The target is 50S ribosomal protein L7ae from an Erysipelotrichaceae bacterium, possibly a single domain of the full protein.

Target sequence: MNSSSLQFLGLVKKAGAVVYGDALMESIRNKKVYVVLLSDRASERTKKQIKDKCTFYQIRLFEDVPGEVFTDFSGKTVAAFGIDNQKMASKIVRDEKR

The site takes in the helix around Thr55 and Phe56, the loop from Gln58 to Glu63, the nearby Lys31 and Tyr34, and the C-terminal helix that carries Lys97. The binder is an antibody Fv.

Starting design: VH: EVQLVESGGGLVQPGGSLRLSCATSGYITDDYILHWMRQAPGKGLEWVAGIMPGLGLSSYADSVKGRFTISVDKSKNTLYLQMNSLRAEDTAVYYCARQEPRKKKDHIYGIDVWGQGTLVTVSS VL: DIQMTQSPSSLSASVGDRVTITCRASQDILEYLNWYQQKPGKAPKLLIYYTDNLQSGVPSRFSGSGSGTDYTLTISSLQPEDFATYYCQQSYSERLTFGAGTKVEIK

A model of the two together, with the target as the first chain:
Amino acid sequence: MNSSSLQFLGLVKKAGAVVYGDALMESIRNKKVYVVLLSDRASERTKKQIKDKCTFYQIRLFEDVPGEVFTDFSGKTVAAFGIDNQKMASKIVRDEKR
Amino acid sequence: EVQLVESGGGLVQPGGSLRLSCATSGYITDDYILHWMRQAPGKGLEWVAGIMPGLGLSSYADSVKGRFTISVDKSKNTLYLQMNSLRAEDTAVYYCARQEPRKKKDHIYGIDVWGQGTLVTVSS
Amino acid sequence: DIQMTQSPSSLSASVGDRVTITCRASQDILEYLNWYQQKPGKAPKLLIYYTDNLQSGVPSRFSGSGSGTDYTLTISSLQPEDFATYYCQQSYSERLTFGAGTKVEIK
């Protein structure tokens, strides 16, 4: 991901427009998230699980996102999170299309 | 280049059963979505069922749910469609198709590999 | 399920004409819209994926556009080999649906 998108993810996190942890898989299935980001430091098992769910349910996935993005989720580090705000998700998708 | 070849079509009576096979020339991996599509004579395309083998996740059109079963045998690189309780409206050319894995920074994909189809006729 | 309404159902056009085919979804599909070409007796061929991305090997006279519920396939200069039926298809849901098709006849 480019540096402006990585900085914008900080704003998305501060706005609370994220879904992570136990709720993420259900939100993928129900299409309550528009984009999912997957840490480059996630286990191979977790990477496969997230990729497969996003592929099956047709959710846009950004793989291999730098692991530092995934810190400070309620004081913890997560393997992945989704963006539940359509406008914020669309901005990242458009900026990364280039 | 990956090729898909359907077989197992034919004439069957209403209420009968038939199993379609789709042989692939490449390995079936866990990250592909495999589909059955159909096209009644002179009509448009209709999605029938899809499967992602890695998670055992499958989905069905309402018109076939409970009657048809999609499955994969990875050791034989073969996709199947078990069709039970067949009806006249199931008469169609059946295509298998592969939805390509995510690529180029996880861009959305279309269905780029199709078989040539096998005809199923359900008639008295 | 998401219903796809495709129009027109058929059209006739001359070589060199600009042809436009439209597709409307029953809900916002967030640009998860593909276009296929099918010639008689053949399997469908993917032309355009994700609204406006041209599949490899497809001539540049084909283009797609749209957002929300409304999508368009355009052939900028119709050629004799473009005689076919064209289908739109949404992949917003894992339960895929197709439009009814547009038959293009060359005169």

Binder residues are marked HC (heavy chain) or LC (light chain), and unmarked residues belong to the target. Numbering is sequential along each chain. All structures and outcomes here come from computational prediction and may differ from real binding. Each trial is made on, and compared with, the best design so far.

## Trial 1: LC 94

As a result of LC Glu94Arg, predicted affinity toward the target is lost. The CDR-L3 glutamate lies against Phe56 and Tyr57, whereas the arginine variant cannot be placed reliably. A positive charge may be unwelcome so near Lys31. The starting design stays.

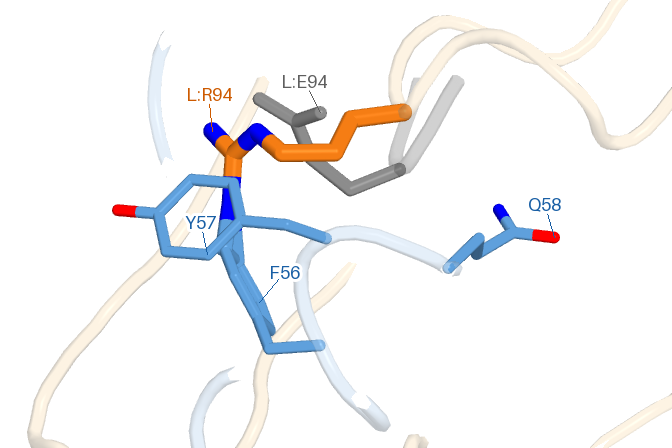
LC Glu94Arg beside Phe56, Tyr57 and Gln58, with the old side chain gray, the new one orange and target residues blue. Dashes in these pictures mark polar contacts in a single prediction; only those that persist from model to model count as bonds in the text.

## Trial 2: HC 30 and 102, LC 32 and 94

Owing to HC Asp30Ser + HC Arg102Lys + LC Tyr32Asn + LC Glu94Ile, the modelled complex weakens. Beforehand, HC Asp30 forms a salt bridge with Lys48, and HC Arg102 hydrogen-bonds to Thr55 and the Cys54 backbone. The variant's binding mode is uncertain, so no single mutation can be blamed, and the set is dropped.

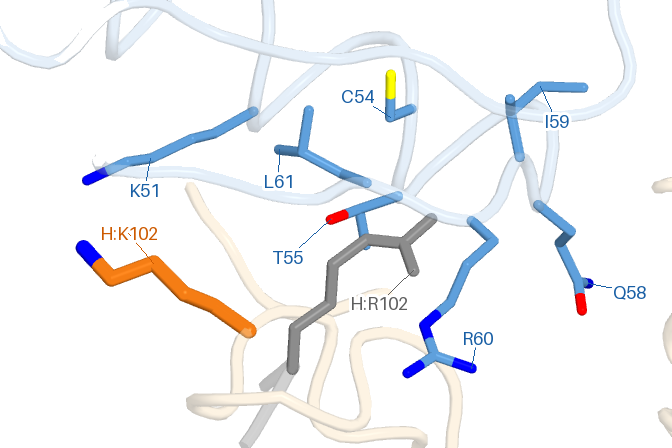
HC Arg102Lys near Cys54, Thr55 and Ile59.

## Trial 3: HC 57

As far as binding the target goes, HC Leu57Glu is predicted to be beneficial. The CDR-H2 leucine only rests against Lys53 and Phe56. Glutamate keeps the Phe56 contact, forms a salt bridge with Lys53 and hydrogen-bonds to Tyr57. Its carbon stem and charged tip appear to suit a patch that is both aromatic and basic. HC Leu55 also comes to touch Phe56, and the mutation is kept.

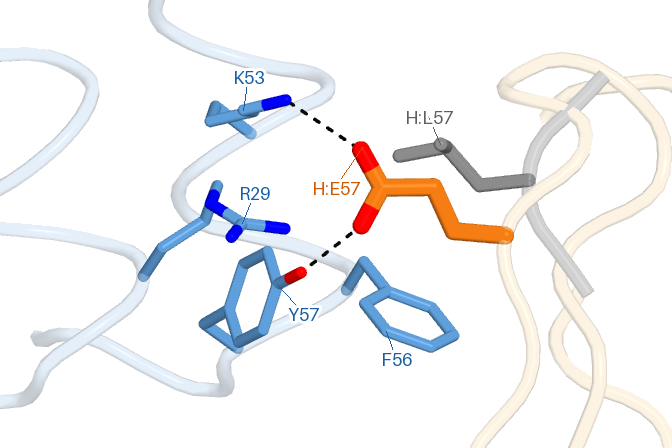
HC Leu57Glu with Lys53, Phe56 and Tyr57.

## Trial 4: HC 55, LC 94

As a result of HC Leu55Gly + LC Glu94Tyr, predicted affinity is neither gained nor lost. Glycine gives up the leucine's packing on Asp52, Lys53 and Phe56. Tyrosine still lies against Phe56 and Tyr57 but lacks the salt bridge that LC Glu94 now makes with Lys31. Either these contacts are dispensable or the mutations offset each other. Neither is kept.

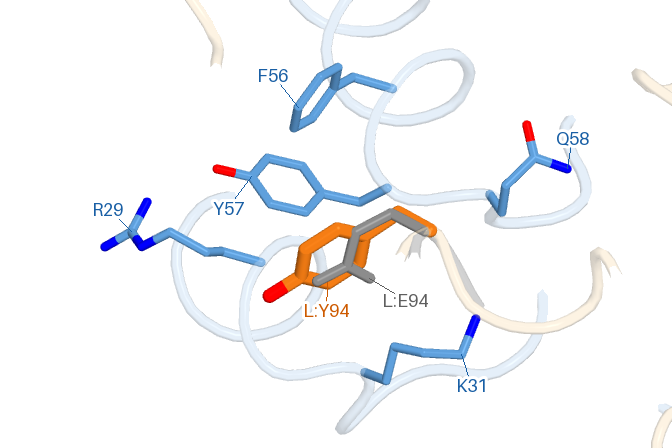
LC Glu94Tyr with Lys31, Phe56 and Tyr57.

## Trial 5: HC 106

With HC Asp106Asn, the complex is expected to hold about as well as before. Asparagine removes a negative charge close to Glu63 and keeps the backbone hydrogen bond to Arg60, which needs no particular side chain. The repulsion evidently costs little, and the aspartate stays.

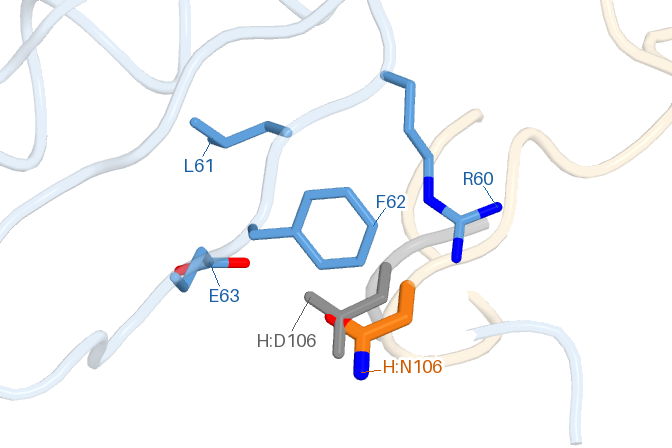
HC Asp106Asn near Arg60 and Glu63.

## Trial 6: HC 55, 58 and 106, LC 93

For predicted binding, HC Leu55Met + HC Ser58Phe + HC Asp106Arg + LC Ser93Arg is detrimental. Both serines, which only graze the target, become bulky, and the new arginines sit near Arg60 and Lys31. Crowding or repulsion is plausible, but no dependable pose emerges to show either. The set is discarded.

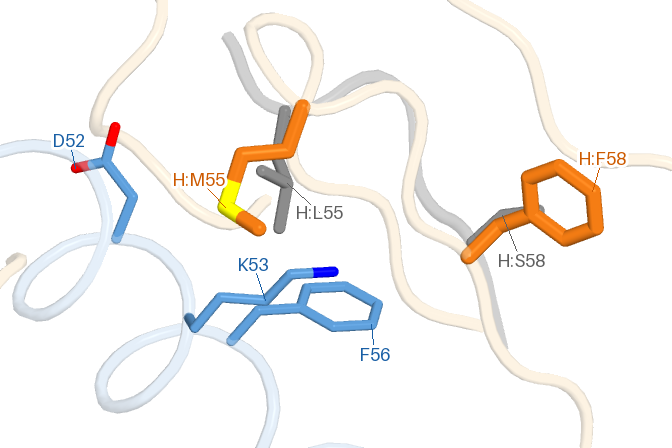
HC Leu55Met and HC Ser58Phe near Asp52, Lys53 and Phe56.

## Trial 7: HC 33 and 102, LC 51 and 91

As a result of HC Ile33Val + HC Arg102Ser + LC Thr51Ile + LC Ser91Asp, computed affinity falls sharply. Both original HC residues press on Thr55 and are shortened, while the LC positions lie at the fringe, by Lys97 and Gln58. The variant docks too uncertainly to reveal a cause and is set aside.

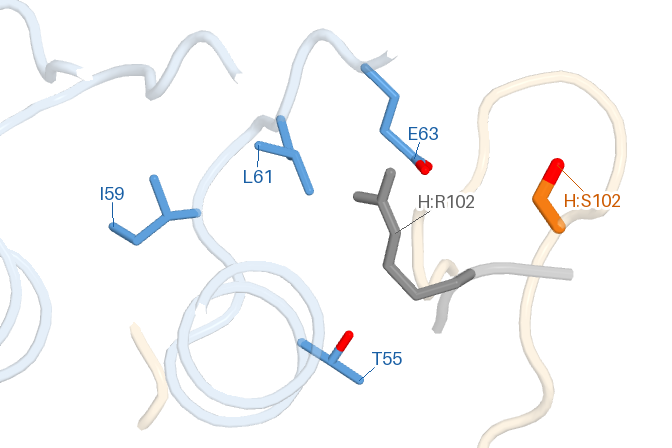
HC Arg102Ser, laid onto the earlier design's pose, near Thr55, Leu61 and Glu63.

## Trial 8: HC 57

With HC Glu57Asp, the modelled complex stays about as strong. The shorter acid still pairs with Lys53, touches Phe56 and hydrogen-bonds to Tyr57, although some contacts with Arg60 lapse elsewhere. The carboxylate seems to matter more than its reach. Glutamate is retained.

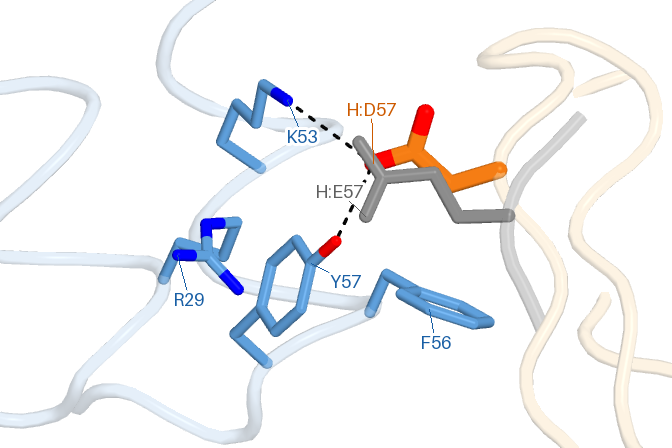
HC Glu57Asp with Lys53, Phe56 and Tyr57.

## Trial 9: LC 32

For binding the target, LC Tyr32Asn is expected to be beneficial. The CDR-L1 tyrosine lies on Arg60 and hydrogen-bonds to its backbone, while asparagine makes no lasting contact here. Elsewhere, LC Asp28 and LC Leu30 reach Gln86, and HC Asp30 regains its salt bridge with Lys48. Removing the ring may let the Fv settle differently. The mutation, part of the weaker set in trial 2, is carried forward.

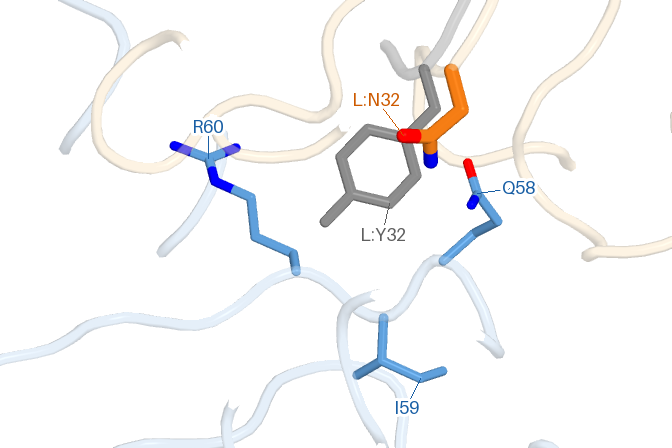
LC Tyr32Asn near Gln58, Ile59 and Arg60.

## Trial 10: HC 101 and 109

As a result of HC Pro101Ser + HC Tyr109Asn, predicted affinity drops. Serine only brushes Thr55, where proline packs, and HC Asp106 loses its backbone bond to Arg60. Position 109 has no stable target contact either way, so any effect there is probably indirect, perhaps through the shape of CDR-H3. The pair is dropped.

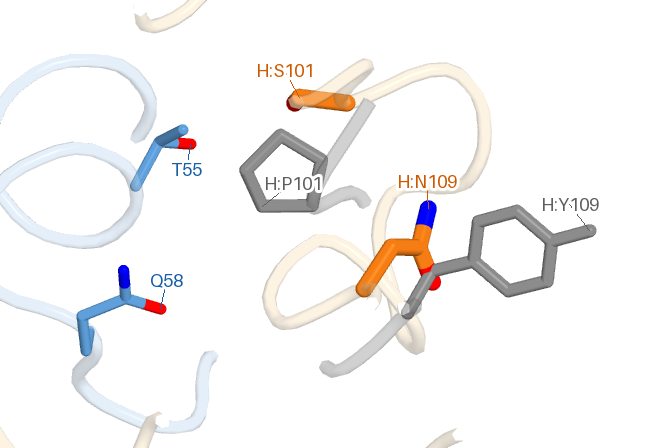
HC Pro101Ser and HC Tyr109Asn with Thr55 and Gln58.

## Trial 11: HC 31 and 102, LC 91 and 92

Owing to HC Asp31Lys + HC Arg102Tyr + LC Ser91Ile + LC Tyr92Glu, the predicted complex weakens. HC Tyr102 packs on Lys51, Cys54, Thr55 and Leu61 and hydrogen-bonds to the target backbone, but gives up the arginine's Thr55 hydrogen bond and Glu63 salt bridge. Contacts at the other positions hardly change. Broader packing does not guarantee a better design, and none of these mutations is kept.

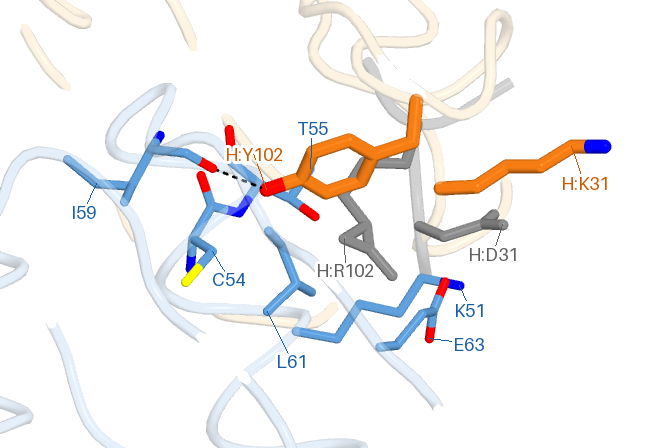
HC Arg102Tyr and HC Asp31Lys near Lys51, Cys54, Thr55 and Glu63.

## Trial 12: HC 33, 105 and 107, LC 31

In the prediction, HC Ile33Val + HC Lys105Gly + HC His107Asn + LC Glu31Leu is beneficial for binding. HC Asn107 settles on Arg60, which histidine only skims, and HC Gly105 comes near Glu63. LC Leu31 trades a salt bridge with Arg94 for packing on Lys97, whose long carbon chain can suit a nonpolar partner. HC Val33 loosens the contact with Phe56. The credit cannot be divided, and all are carried forward.

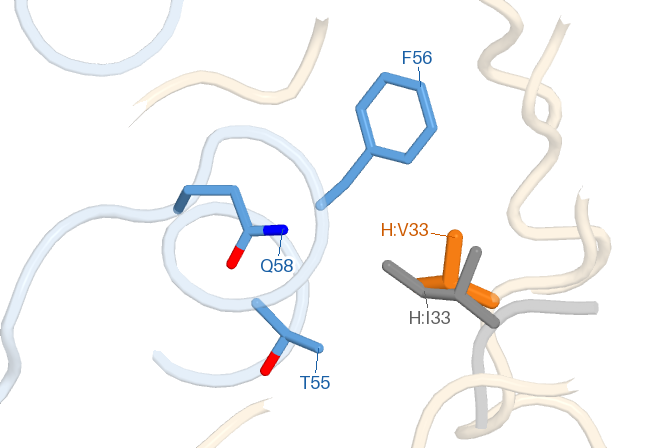
HC Ile33Val near Thr55, Phe56 and Gln58.

## Trial 13: HC 55

As a result of HC Leu55Asn, some predicted affinity is lost. Asparagine hydrogen-bonds to the Asp52 backbone but leaves Lys53 and Phe56, which leucine covers. Since glycine is tolerated within the pair in trial 4, lost packing may be only part of the reason; a polar amide may also be costly to bury here. Leucine stays.

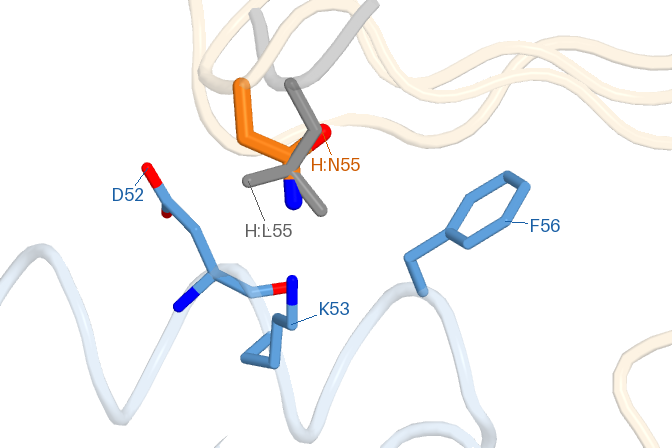
HC Leu55Asn with Asp52, Lys53 and Phe56.

## Trial 14: HC 101, LC 92

Owing to HC Pro101Ser + LC Tyr92Asn, the modelled complex strengthens. LC Asn92 keeps the backbone hydrogen bond to Lys31 without the ring's packing. HC Pro101 has by now lost its hold on Thr55, so serine may cost less than in trial 10. Elsewhere, HC Val33 packs on Thr55 and LC Leu31 on Val93, while HC Arg102 loses its Thr55 hydrogen bond. Both mutations are kept.

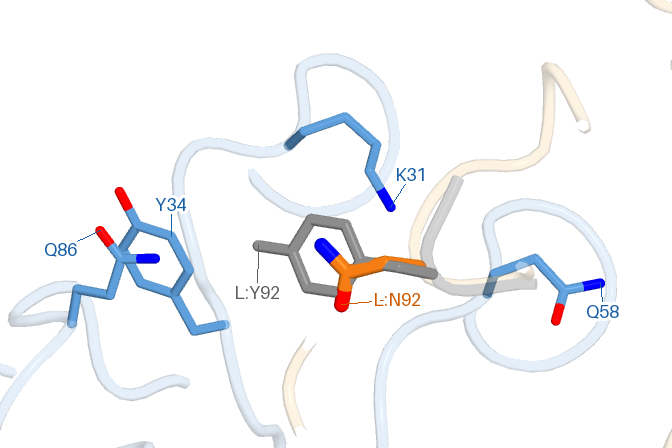
LC Tyr92Asn near Lys31, Tyr34 and Gln86.

## Trial 15: HC 33 and 104, LC 53 and 94

As far as binding goes, HC Val33Phe + HC Lys104Thr + LC Asn53Tyr + LC Glu94Met is predicted to be strongly detrimental. HC Phe33 and LC Met94 touch the same residues as their predecessors. HC Thr104 draws back from Glu63, LC Tyr53 stays peripheral, and LC Tyr50 loses its backbone bond to Lys97. These modest changes do not explain so large a drop. The set is discarded.

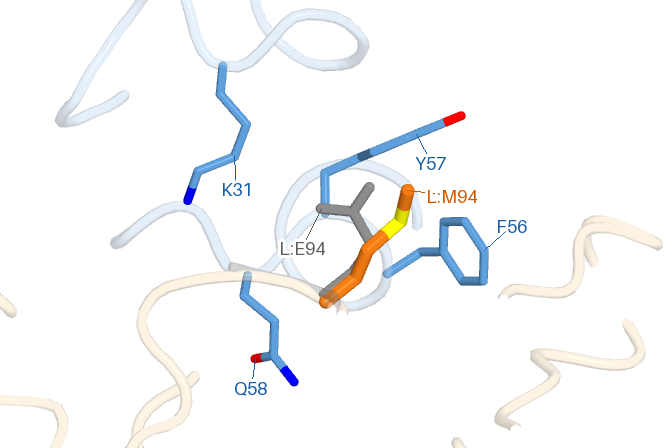
LC Glu94Met with Lys31, Phe56 and Tyr57.

## Trial 16: HC 30 and 106

As a result of HC Asp30Gly + HC Asp106Ile, predicted affinity is gained. HC Asp30 only grazes Lys48 at this stage, so glycine gives up little. Isoleucine forfeits a salt bridge with Arg60, but HC Asn107 now packs on Arg60 and Leu61, and HC Ile108 on Gln58. A closer fit of CDR-H3 may outweigh the lost charge pair. Both mutations are kept.

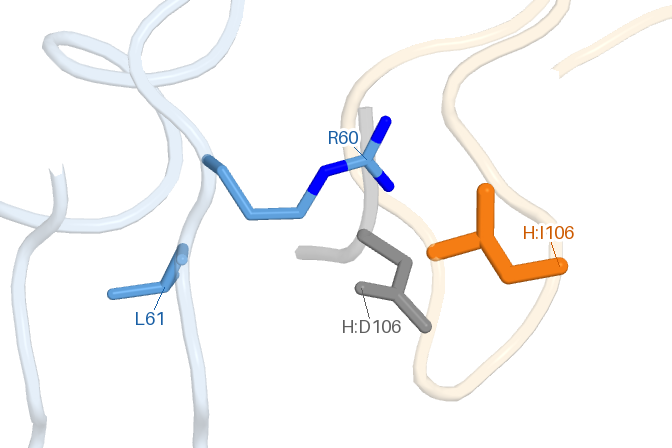
HC Asp106Ile near Arg60 and Leu61.

## The resulting design

The design from trial 16 is the best overall, predicted to bind far better than the start and with a confidently modelled interface. It carries HC Asp30Gly + Ile33Val + Leu57Glu + Pro101Ser + Lys105Gly + Asp106Ile + His107Asn and LC Glu31Leu + Tyr32Asn + Tyr92Asn.

Final design: VH: EVQLVESGGGLVQPGGSLRLSCATSGYITGDYVLHWMRQAPGKGLEWVAGIMPGLGESSYADSVKGRFTISVDKSKNTLYLQMNSLRAEDTAVYYCARQESRKKGINIYGIDVWGQGTLVTVSS VL: DIQMTQSPSSLSASVGDRVTITCRASQDILLNLNWYQQKPGKAPKLLIYYTDNLQSGVPSRFSGSGSGTDYTLTISSLQPEDFATYYCQQSNSERLTFGAGTKVEIK

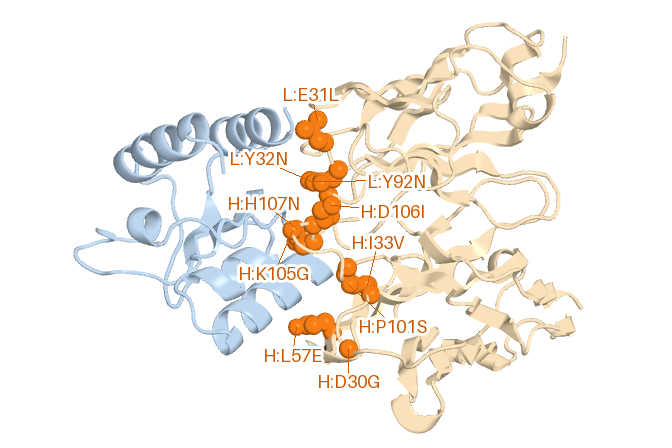
The whole final complex, with the target pale blue, the binder pale orange and side chains that differ from the start as orange spheres.

## What the target wants

The predictions favor nonpolar cover around Phe56, supplied by HC Val33, Met52 and Leu55, with acids alongside. Glutamate or aspartate at HC 57 pairs with Lys53 and bonds to Tyr57, and LC Glu94 pairs with Lys31.

Along the loop from Gln58 to Glu63, they favor close packing and backbone hydrogen bonds. HC Asn107 bonds to the Ile59 and Leu61 backbone, HC Ile108 packs beside it, and HC 106 needs no charge. At LC 32, asparagine is preferred to tyrosine and ultimately hydrogen-bonds to Arg60.

On the C-terminal helix, the favored design places LC Leu30 and Leu31 against Ser90, Val93 and Lys97, and surrounds Lys97 with LC Tyr50, Asp52 and Asn53. Support for LC Leu31 and HC Asn107 comes only from combined mutations.

The predictions argue against arginine at LC 94 and asparagine at HC 55. Every set that replaces HC Arg102 also fares worse, though none isolates it. They give no reason to preserve every salt bridge or aromatic ring, since several improvements give one up.